# Editing a nanobody against an MmcQ/YjbR family protein

The target was an MmcQ/YjbR family DNA-binding protein from Actinomycetota, possibly a single domain of it. The site lay across helices bearing acidic, aromatic and aliphatic side chains, and extended to a loop near the C-terminus.

Target sequence: MDDQSTSMRTVAQVGAYALTLPGGYLTYPFDSTTAAYKVAGKIFVLASDAGTTVSLKCDPYWGRTLRHEHPSITPGYHLNKQHWITVDLTLGFAAGGPSALSDDLVADLVDQSHTLVVAGLSRRARAALGARPDPGTAPHPTG

Starting nanobody: QVQLVESGGGLVQPGRSLRLSCAASGYTISNELMAWYRQAPGKQRELVASIFKRGSTLYADSVKGRFTISRDNGKNTVYLQMNSLKPEDTAVYYCNVEFTDYWGQGTQVTVSS

Structure prediction before any mutation:
Amino acid sequence: MDDQSTSMRTVAQVGAYALTLPGGYLTYPFDSTTAAYKVAGKIFVLASDAGTTVSLKCDPYWGRTLRHEHPSITPGYHLNKQHWITVDLTLGFAAGGPSALSDDLVADLVDQSHTLVVAGLSRRARAALGARPDPGTAPHPTG
Amino acid sequence: QVQLVESGGGLVQPGRSLRLSCAASGYTISNELMAWYRQAPGKQRELVASIFKRGSTLYADSVKGRFTISRDNGKNTVYLQMNSLKPEDTAVYYCNVEFTDYWGQGTQVTVSS
Repeated sequence: MDDQSTSMRTVAQVGAYALTLPGGYLTYPFDSTTAAYKVAGKIFVLASDAGTTVSLKCDPYWGRTLRHEHPSITPGYHLNKQHWITVDLTLGFAAGGPSALSDDLVADLVDQSHTLVVAGLSRRARAALGARPDPGTAPHPTG
Repeated sequence: QVQLVESGGGLVQPGRSLRLSCAASGYTISNELMAWYRQAPGKQRELVASIFKRGSTLYADSVKGRFTISRDNGKNTVYLQMNSLKPEDTAVYYCNVEFTDYWGQGTQVTVSS
């Protein structure tokens, strides 16, 4: 499952990785070339098969931080741009220094997108995927 | 029974360093997105740093270059090295499994001249 040398440099590679995540499946809901990788009916990776970008769900704060650090990461085209980023894989892997993408970062961002989408599902849907235990009984720290 | 226990907080002068630890029990954190948050009196809790499963890290602008998040999966523990501390870093610091209700009890950091 957790491949040590997973390459994440192309849309096809990102898509292949997305299919390894729990409940992940591929659809083409808009046309024959726009791949939507879904879990329980919700998109967690969106990409054009011929393109160089992938769009991912992202925490709004991390989305702003990522865009500040990486010119290859821009606000997502989808609803609620605060919760989506678009990653240009070609531009990002060609960058130098700390602005460069890495396979690990891209894989981590796909994982985050999947986790965020799953966290937004009903309790029944999460249980069907074998998701992490429901935290609803744990006390919250209060400020 | 999931438990996250923060330690390493204290009272320090500006410019000094502290290292926070967050030890997890009842839950394996090796595949989790882990985070440090902080909350000052009268303010909302804010994200300080995150570390992804594969070691990618992100930092709030206010701490970038001064703080370093790390993890030791063998000890089921996440760390926050806090260098060049400023009075505005004064807060209770919480460890969290991102996007879950698994939170620690917090450790106080006070930076005062």

At the start, the binder's CDR2 loop lay against target W62 and D108, while CDR1 and CDR3 reached the target loop around R132 and P135. Every structure and effect here was computed, not measured, with outcomes drawn from comparing predicted interfaces. Each candidate was made from the best design so far, called the reference, and judged against it.

## S56M

The first candidate, S56M in CDR2, was predicted to bind worse. The serine had rested against target L105 and hydrogen-bonded to target D108. Methionine cannot replace that hydroxyl and may have been too long, although the candidate could not be placed reliably enough to tell.

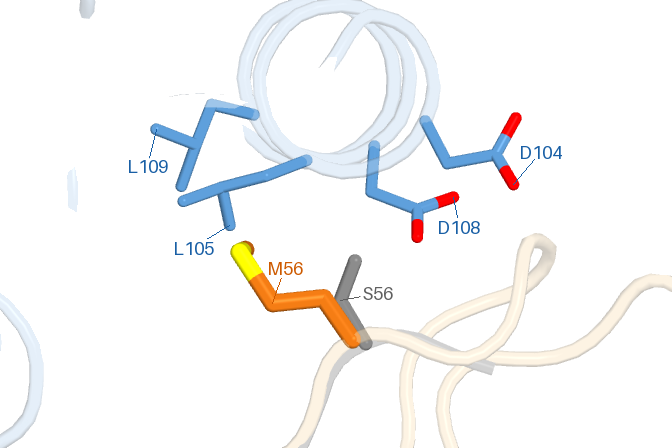
S56M is overlaid on the earlier pose near target L105 and D108, with the old side chain gray, the new one orange and target residues blue. Only one of the repeated predictions is pictured each time, with dashes for its possible hydrogen bonds; the description keeps to bonds found in a majority of the models.

## F99Y

In CDR3, F99Y was predicted to be helpful. The ring kept its contacts with target D59 and L116, and added packing and a hydrogen bond with target Q112, though binder L33 loosened there. Tyrosine probably suited this partly polar patch by offering a hydroxyl without sacrificing the ring. This candidate became the reference.

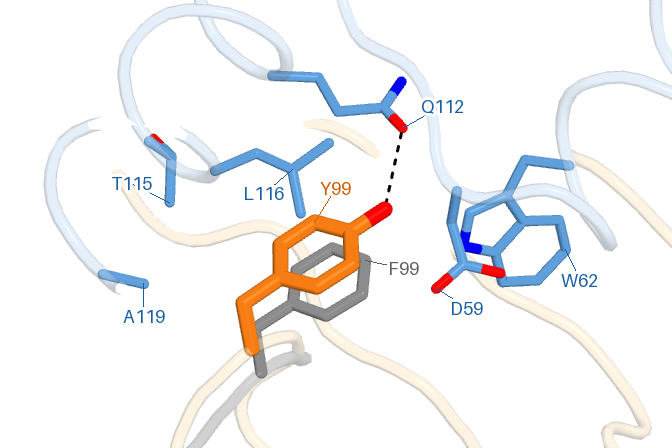
F99Y is shown among target D59, Q112 and L116.

## R54G and L58F

With R54G and L58F, the nanobody was predicted to bind far worse. Binder R54 had hydrogen-bonded to target Y17 and formed salt bridges with target D108 and D111, while binder L58 had covered target W62, T65 and L66. No dependable pose emerged. Losing the arginine side chain was a plausible cause, but the bulkier phenylalanine could also have contributed.

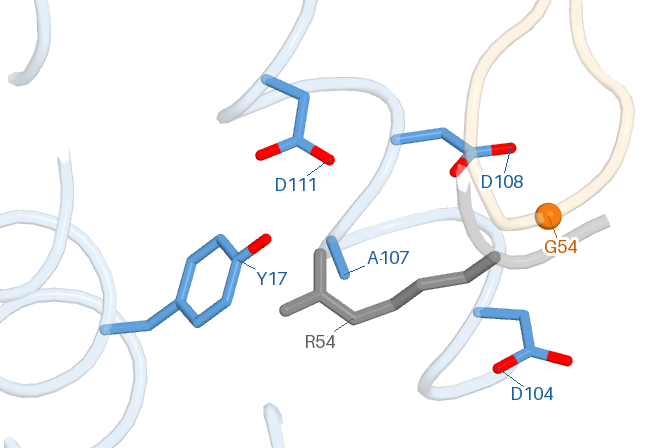
R54G appears beside target Y17, D108 and D111.

## K53R, Y59T and D101L

Together, K53R, Y59T and D101L were predicted to be harmful. The new arginine gained a salt bridge to target D111, and binder position 59 stayed peripheral. However, the leucine only grazed target P135, where aspartate had packed, and binder L47 and Y99 lost packing against target W62 and Q112, respectively. Those losses may have outweighed the added charge pair.

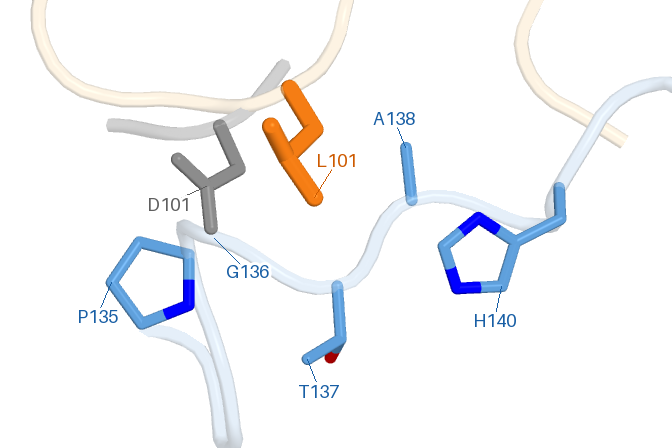
D101L is drawn with target P135, G136 and H140.

## L33A, K53A and R54G

Trimming side chains through L33A, K53A and R54G was predicted to be very harmful, and left the binding pose uncertain. Binder L33 and K53 had made only marginal contact, whereas R54 had been extensively engaged around target D108. Suspicion again fell on the glycine, although its effect was not isolated.

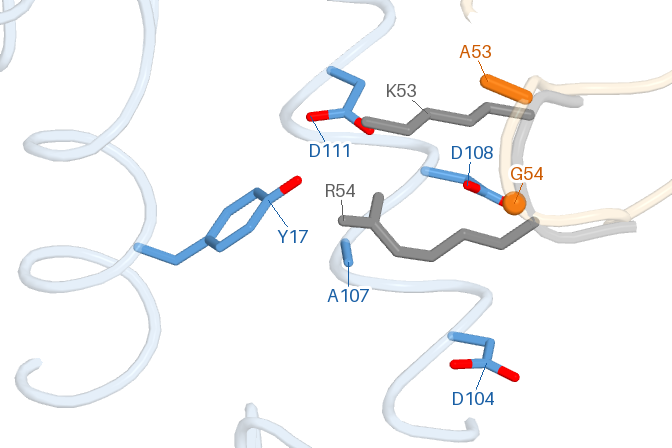
R54G and K53A are shown near target Y17, D108 and D111.

## R54F, S56T and T100S

The candidate carrying R54F, S56T and T100S was predicted to bind better. Phenylalanine gave up arginine's salt bridges but lay against target Y17, D104, A107 and D108, keeping the backbone hydrogen bond to D108. Binder T56 retained serine's hydrogen bond to that aspartate, added a backbone one, and packed against both it and target L105. In CDR3, S100 only brushed target R132, where threonine had packed.

Broad coverage at binder position 54 thus seemed more important than positive charge, though no single edit could claim the gain. All three entered the reference.

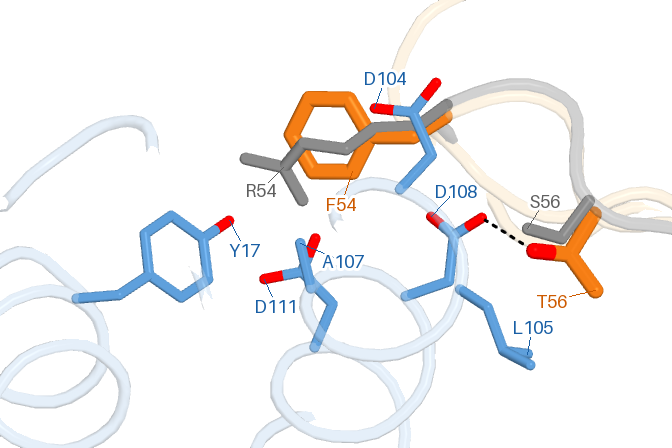
R54F and S56T appear with target Y17, L105, A107 and D108.

## K53R, F54T and Y59S

Combining K53R, F54T and Y59S gave a design predicted to bind much worse. Binder R53 gained polar contacts with target Y17 and D111, and S59 remained at the fringe. Binder T54 added a hydrogen bond to target D108 but lost the ring's packing on target Y17 and A107, while binder T56 loosened its hold on D108. New polar contacts apparently could not replace the lost fit.

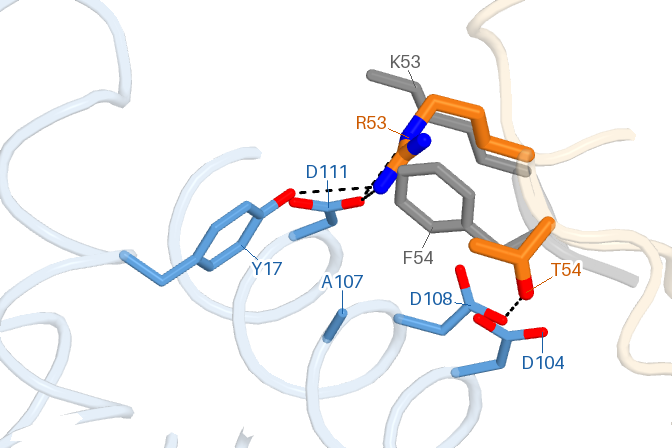
F54T and K53R are drawn beside target Y17, D108 and D111.

## T56H

On its own, T56H was predicted to be harmful. Histidine kept the backbone hydrogen bond to target D108 but lost threonine's side-chain bond and packing there. Binder K53 gained a salt bridge to target D111, which seemingly did not make up for the small, well-placed hydroxyl.

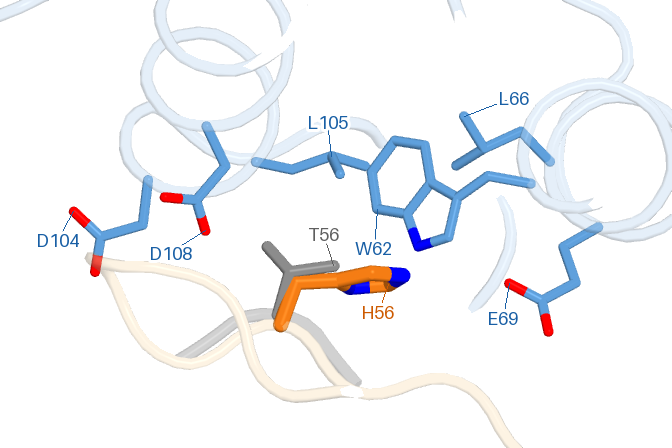
T56H is shown near target L105 and D108.

## V97P

The CDR3 edit V97P was predicted to be harmless, with essentially no change in binding. Valine had only skimmed target R132, and proline made no consistent contact. Gains elsewhere at target Y61 may have balanced losses at target R132 and P133. The reference kept its valine.

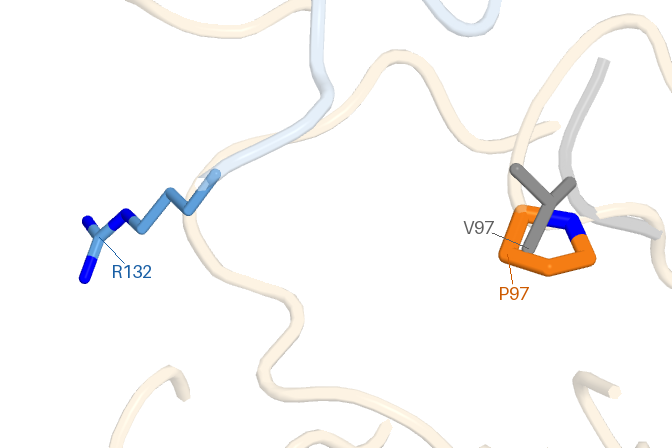
V97P appears with target R132.

## F54I and Y59M

A candidate with F54I and Y59M was predicted to bind far worse, and its placement was unreliable. Binder F54 had spanned target Y17, D104, A107 and D108, while Y59 had scarcely met the target. Branched isoleucine may have been a poor substitute for a flat ring, or the tyrosine may have supported the binder's own structure.

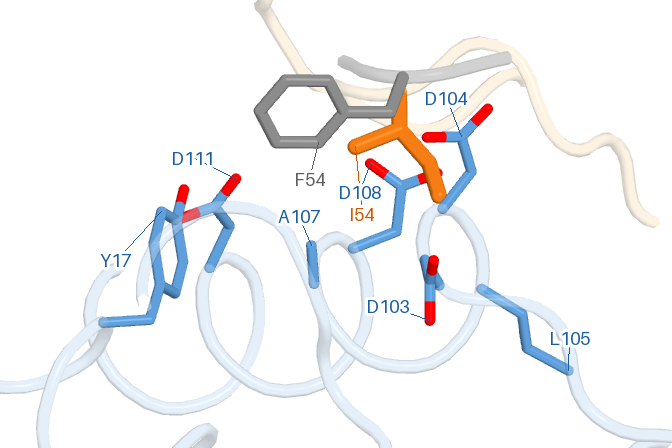
F54I is overlaid on the earlier pose beside target Y17, A107 and D108.

## S50T and Y102F

With S50T and Y102F, the design was predicted to bind far better. In CDR2, threonine preserved serine's hydrogen bond and packing with target W62. In CDR3, phenylalanine extended the ring's contact from target P135 to G136. Binder V2 also settled against that proline and formed a backbone-to-backbone hydrogen bond with target G136, although some contacts at target R132 and P133 disappeared.

Removing the tyrosine hydroxyl may have let this loop nestle closer, but the two edits were not separated. Both were carried into the reference.

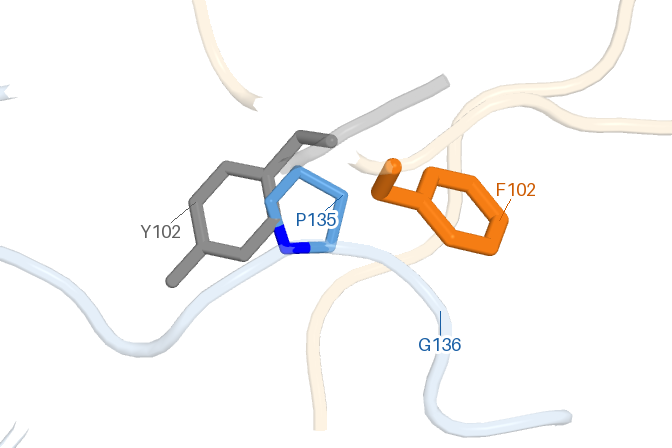
Y102F is shown at target P135 and G136, with the old binder laid onto the new pose.

## F102L

F102L was predicted to be harmful. Leucine did not maintain the ring's contacts with target P135 and G136, and binder V2 lost its hold on both. Aromatic faces often pack well against proline and exposed backbone, which may explain why hydrophobicity alone fell short.

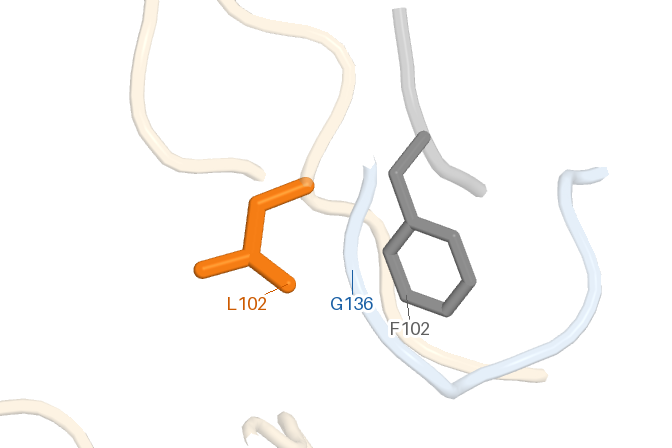
F102L appears near target G136, with the old binder laid onto the new pose.

## T56Y

The T56Y candidate was predicted to bind much worse. Tyrosine reached target L66, E69 and L105, but surrendered the side-chain hydrogen bond and packing at target D108. Taken with methionine and histidine, this suggested that the position needed a hydroxyl held close to the backbone.

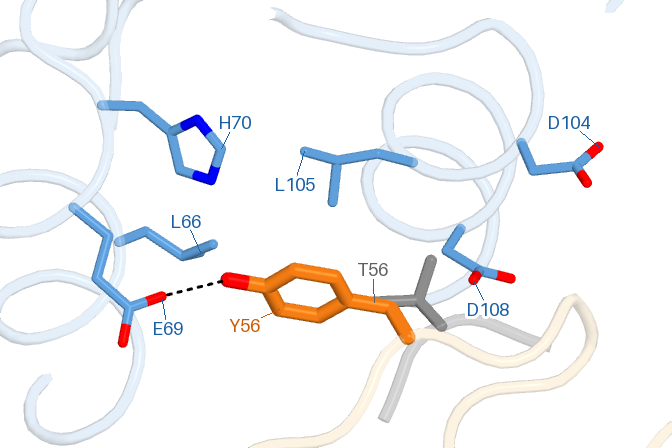
T56Y is drawn among target L66, E69, L105 and D108.

## Y27I and T28I

In CDR1, the pair Y27I and T28I was predicted to be harmful. Binder I27 still packed against target R132, and position 28 lost only a glancing contact. These local changes explained little, though binder V2 also lost its contacts with target P135 and G136.

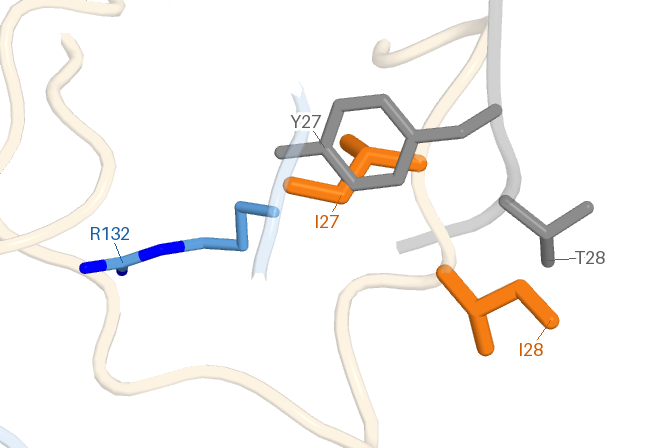
Y27I and T28I are shown beside target R132.

## L58I, Y59N and F102L

After L58I, Y59N and F102L, the nanobody was predicted to bind far worse. Binder I58 kept target W62 but traded L66 for T65, while binder N59 stayed marginal and L102 again lacked a stable contact. The pose shifted, and binder T50 lost its hydrogen bond to target W62. Since F102L alone had cost less, the CDR2 edits probably added to the damage.

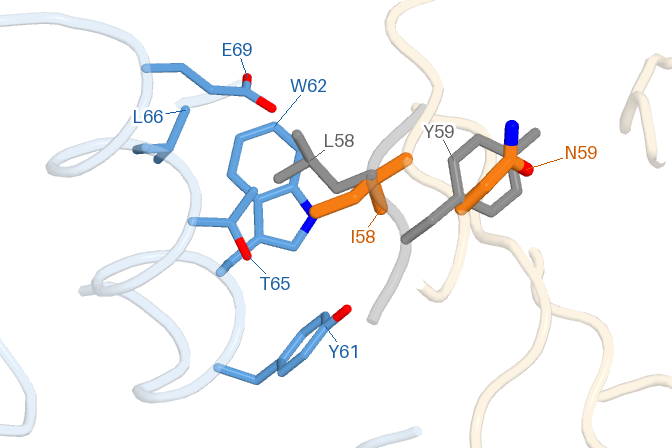
L58I and Y59N appear with target Y61, W62, T65 and L66.

## Y27F and T28N

Y27F with T28N was predicted to be very harmful. Binder Y27 had leaned on target R132, with T28 just within reach, but neither replacement held a contact. Packing at target Y61 and L66 also slipped. The tyrosine hydroxyl or the threonine may have helped position CDR1.

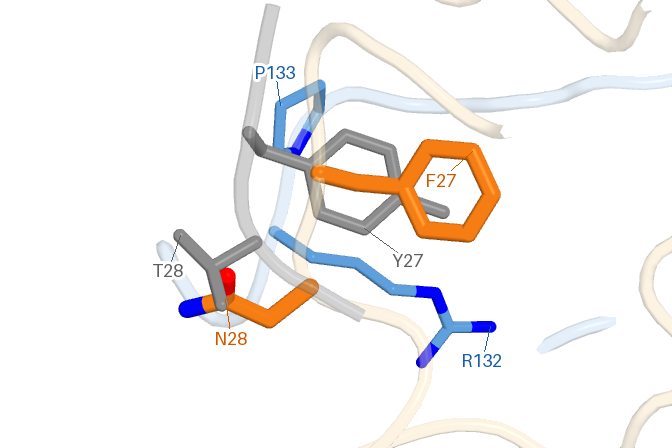
Y27F and T28N are drawn near target R132 and P133.

## E32R, T50Y and Y59L

The combination of E32R, T50Y and Y59L was predicted to bind much worse. At binder position 32, a salt bridge to target R132 became a close pairing of positive charges. Binder Y50 left target W62 for target D59, while binder L59 remained peripheral. Both repulsion and the lost tryptophan contact were plausible causes.

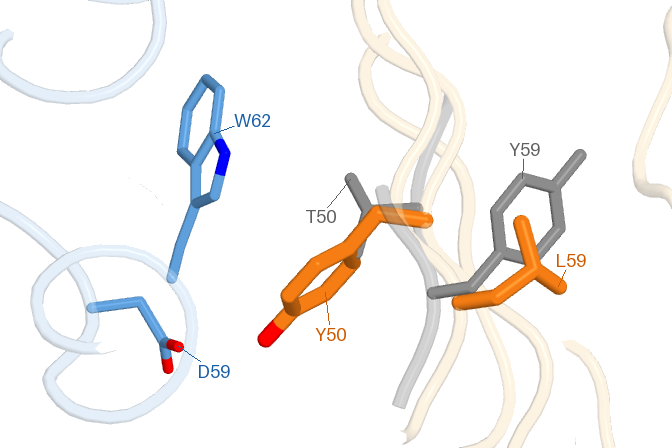
T50Y and Y59L are shown with target D59 and W62.

## The resulting design

The best design carried S50T, R54F, S56T, F99Y, T100S and Y102F. It had a confidently modelled interface and was predicted to bind far better than the start.

Final sequence: QVQLVESGGGLVQPGRSLRLSCAASGYTISNELMAWYRQAPGKQRELVATIFKFGTTLYADSVKGRFTISRDNGKNTVYLQMNSLKPEDTAVYYCNVEYSDFWGQGTQVTVSS

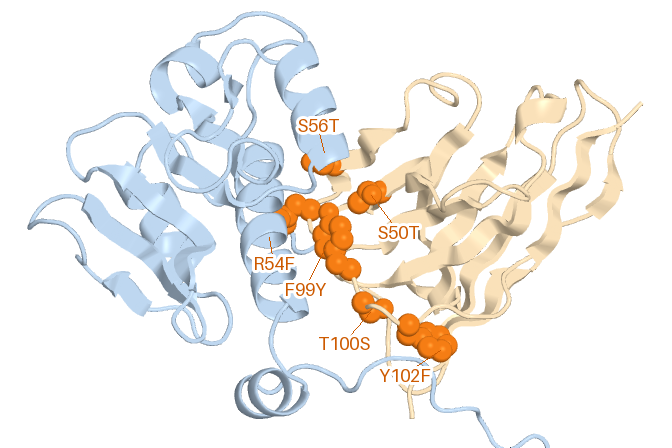
The whole complex shows the target in pale blue, the binder in pale orange and the side chains changed from the start as orange spheres.

## What this target wanted from a binder

The predictions favored a CDR2 fitted closely around target D108, with a broad side chain such as phenylalanine at binder position 54 and a small hydroxyl-bearing one at 56. Binder T50 and L58 held target W62, and binder Y99 supplied a ring and a hydrogen bond at target Q112. Along the target loop, the favored arrangement put binder E32 and Y27 against R132, and an aromatic ring at binder position 102, assisted by V2, against P135 and G136.

The predictions disfavored larger side chains at binder position 56 and leucine at 102. Less certainly, because the edits came in groups, they argued against glycine or branched residues at 54, a bulky residue at 50, a positive charge at 32, and replacing binder Y27, T28, L58 or Y59. An extra salt bridge to target D111 did not rescue any candidate that lost close packing elsewhere.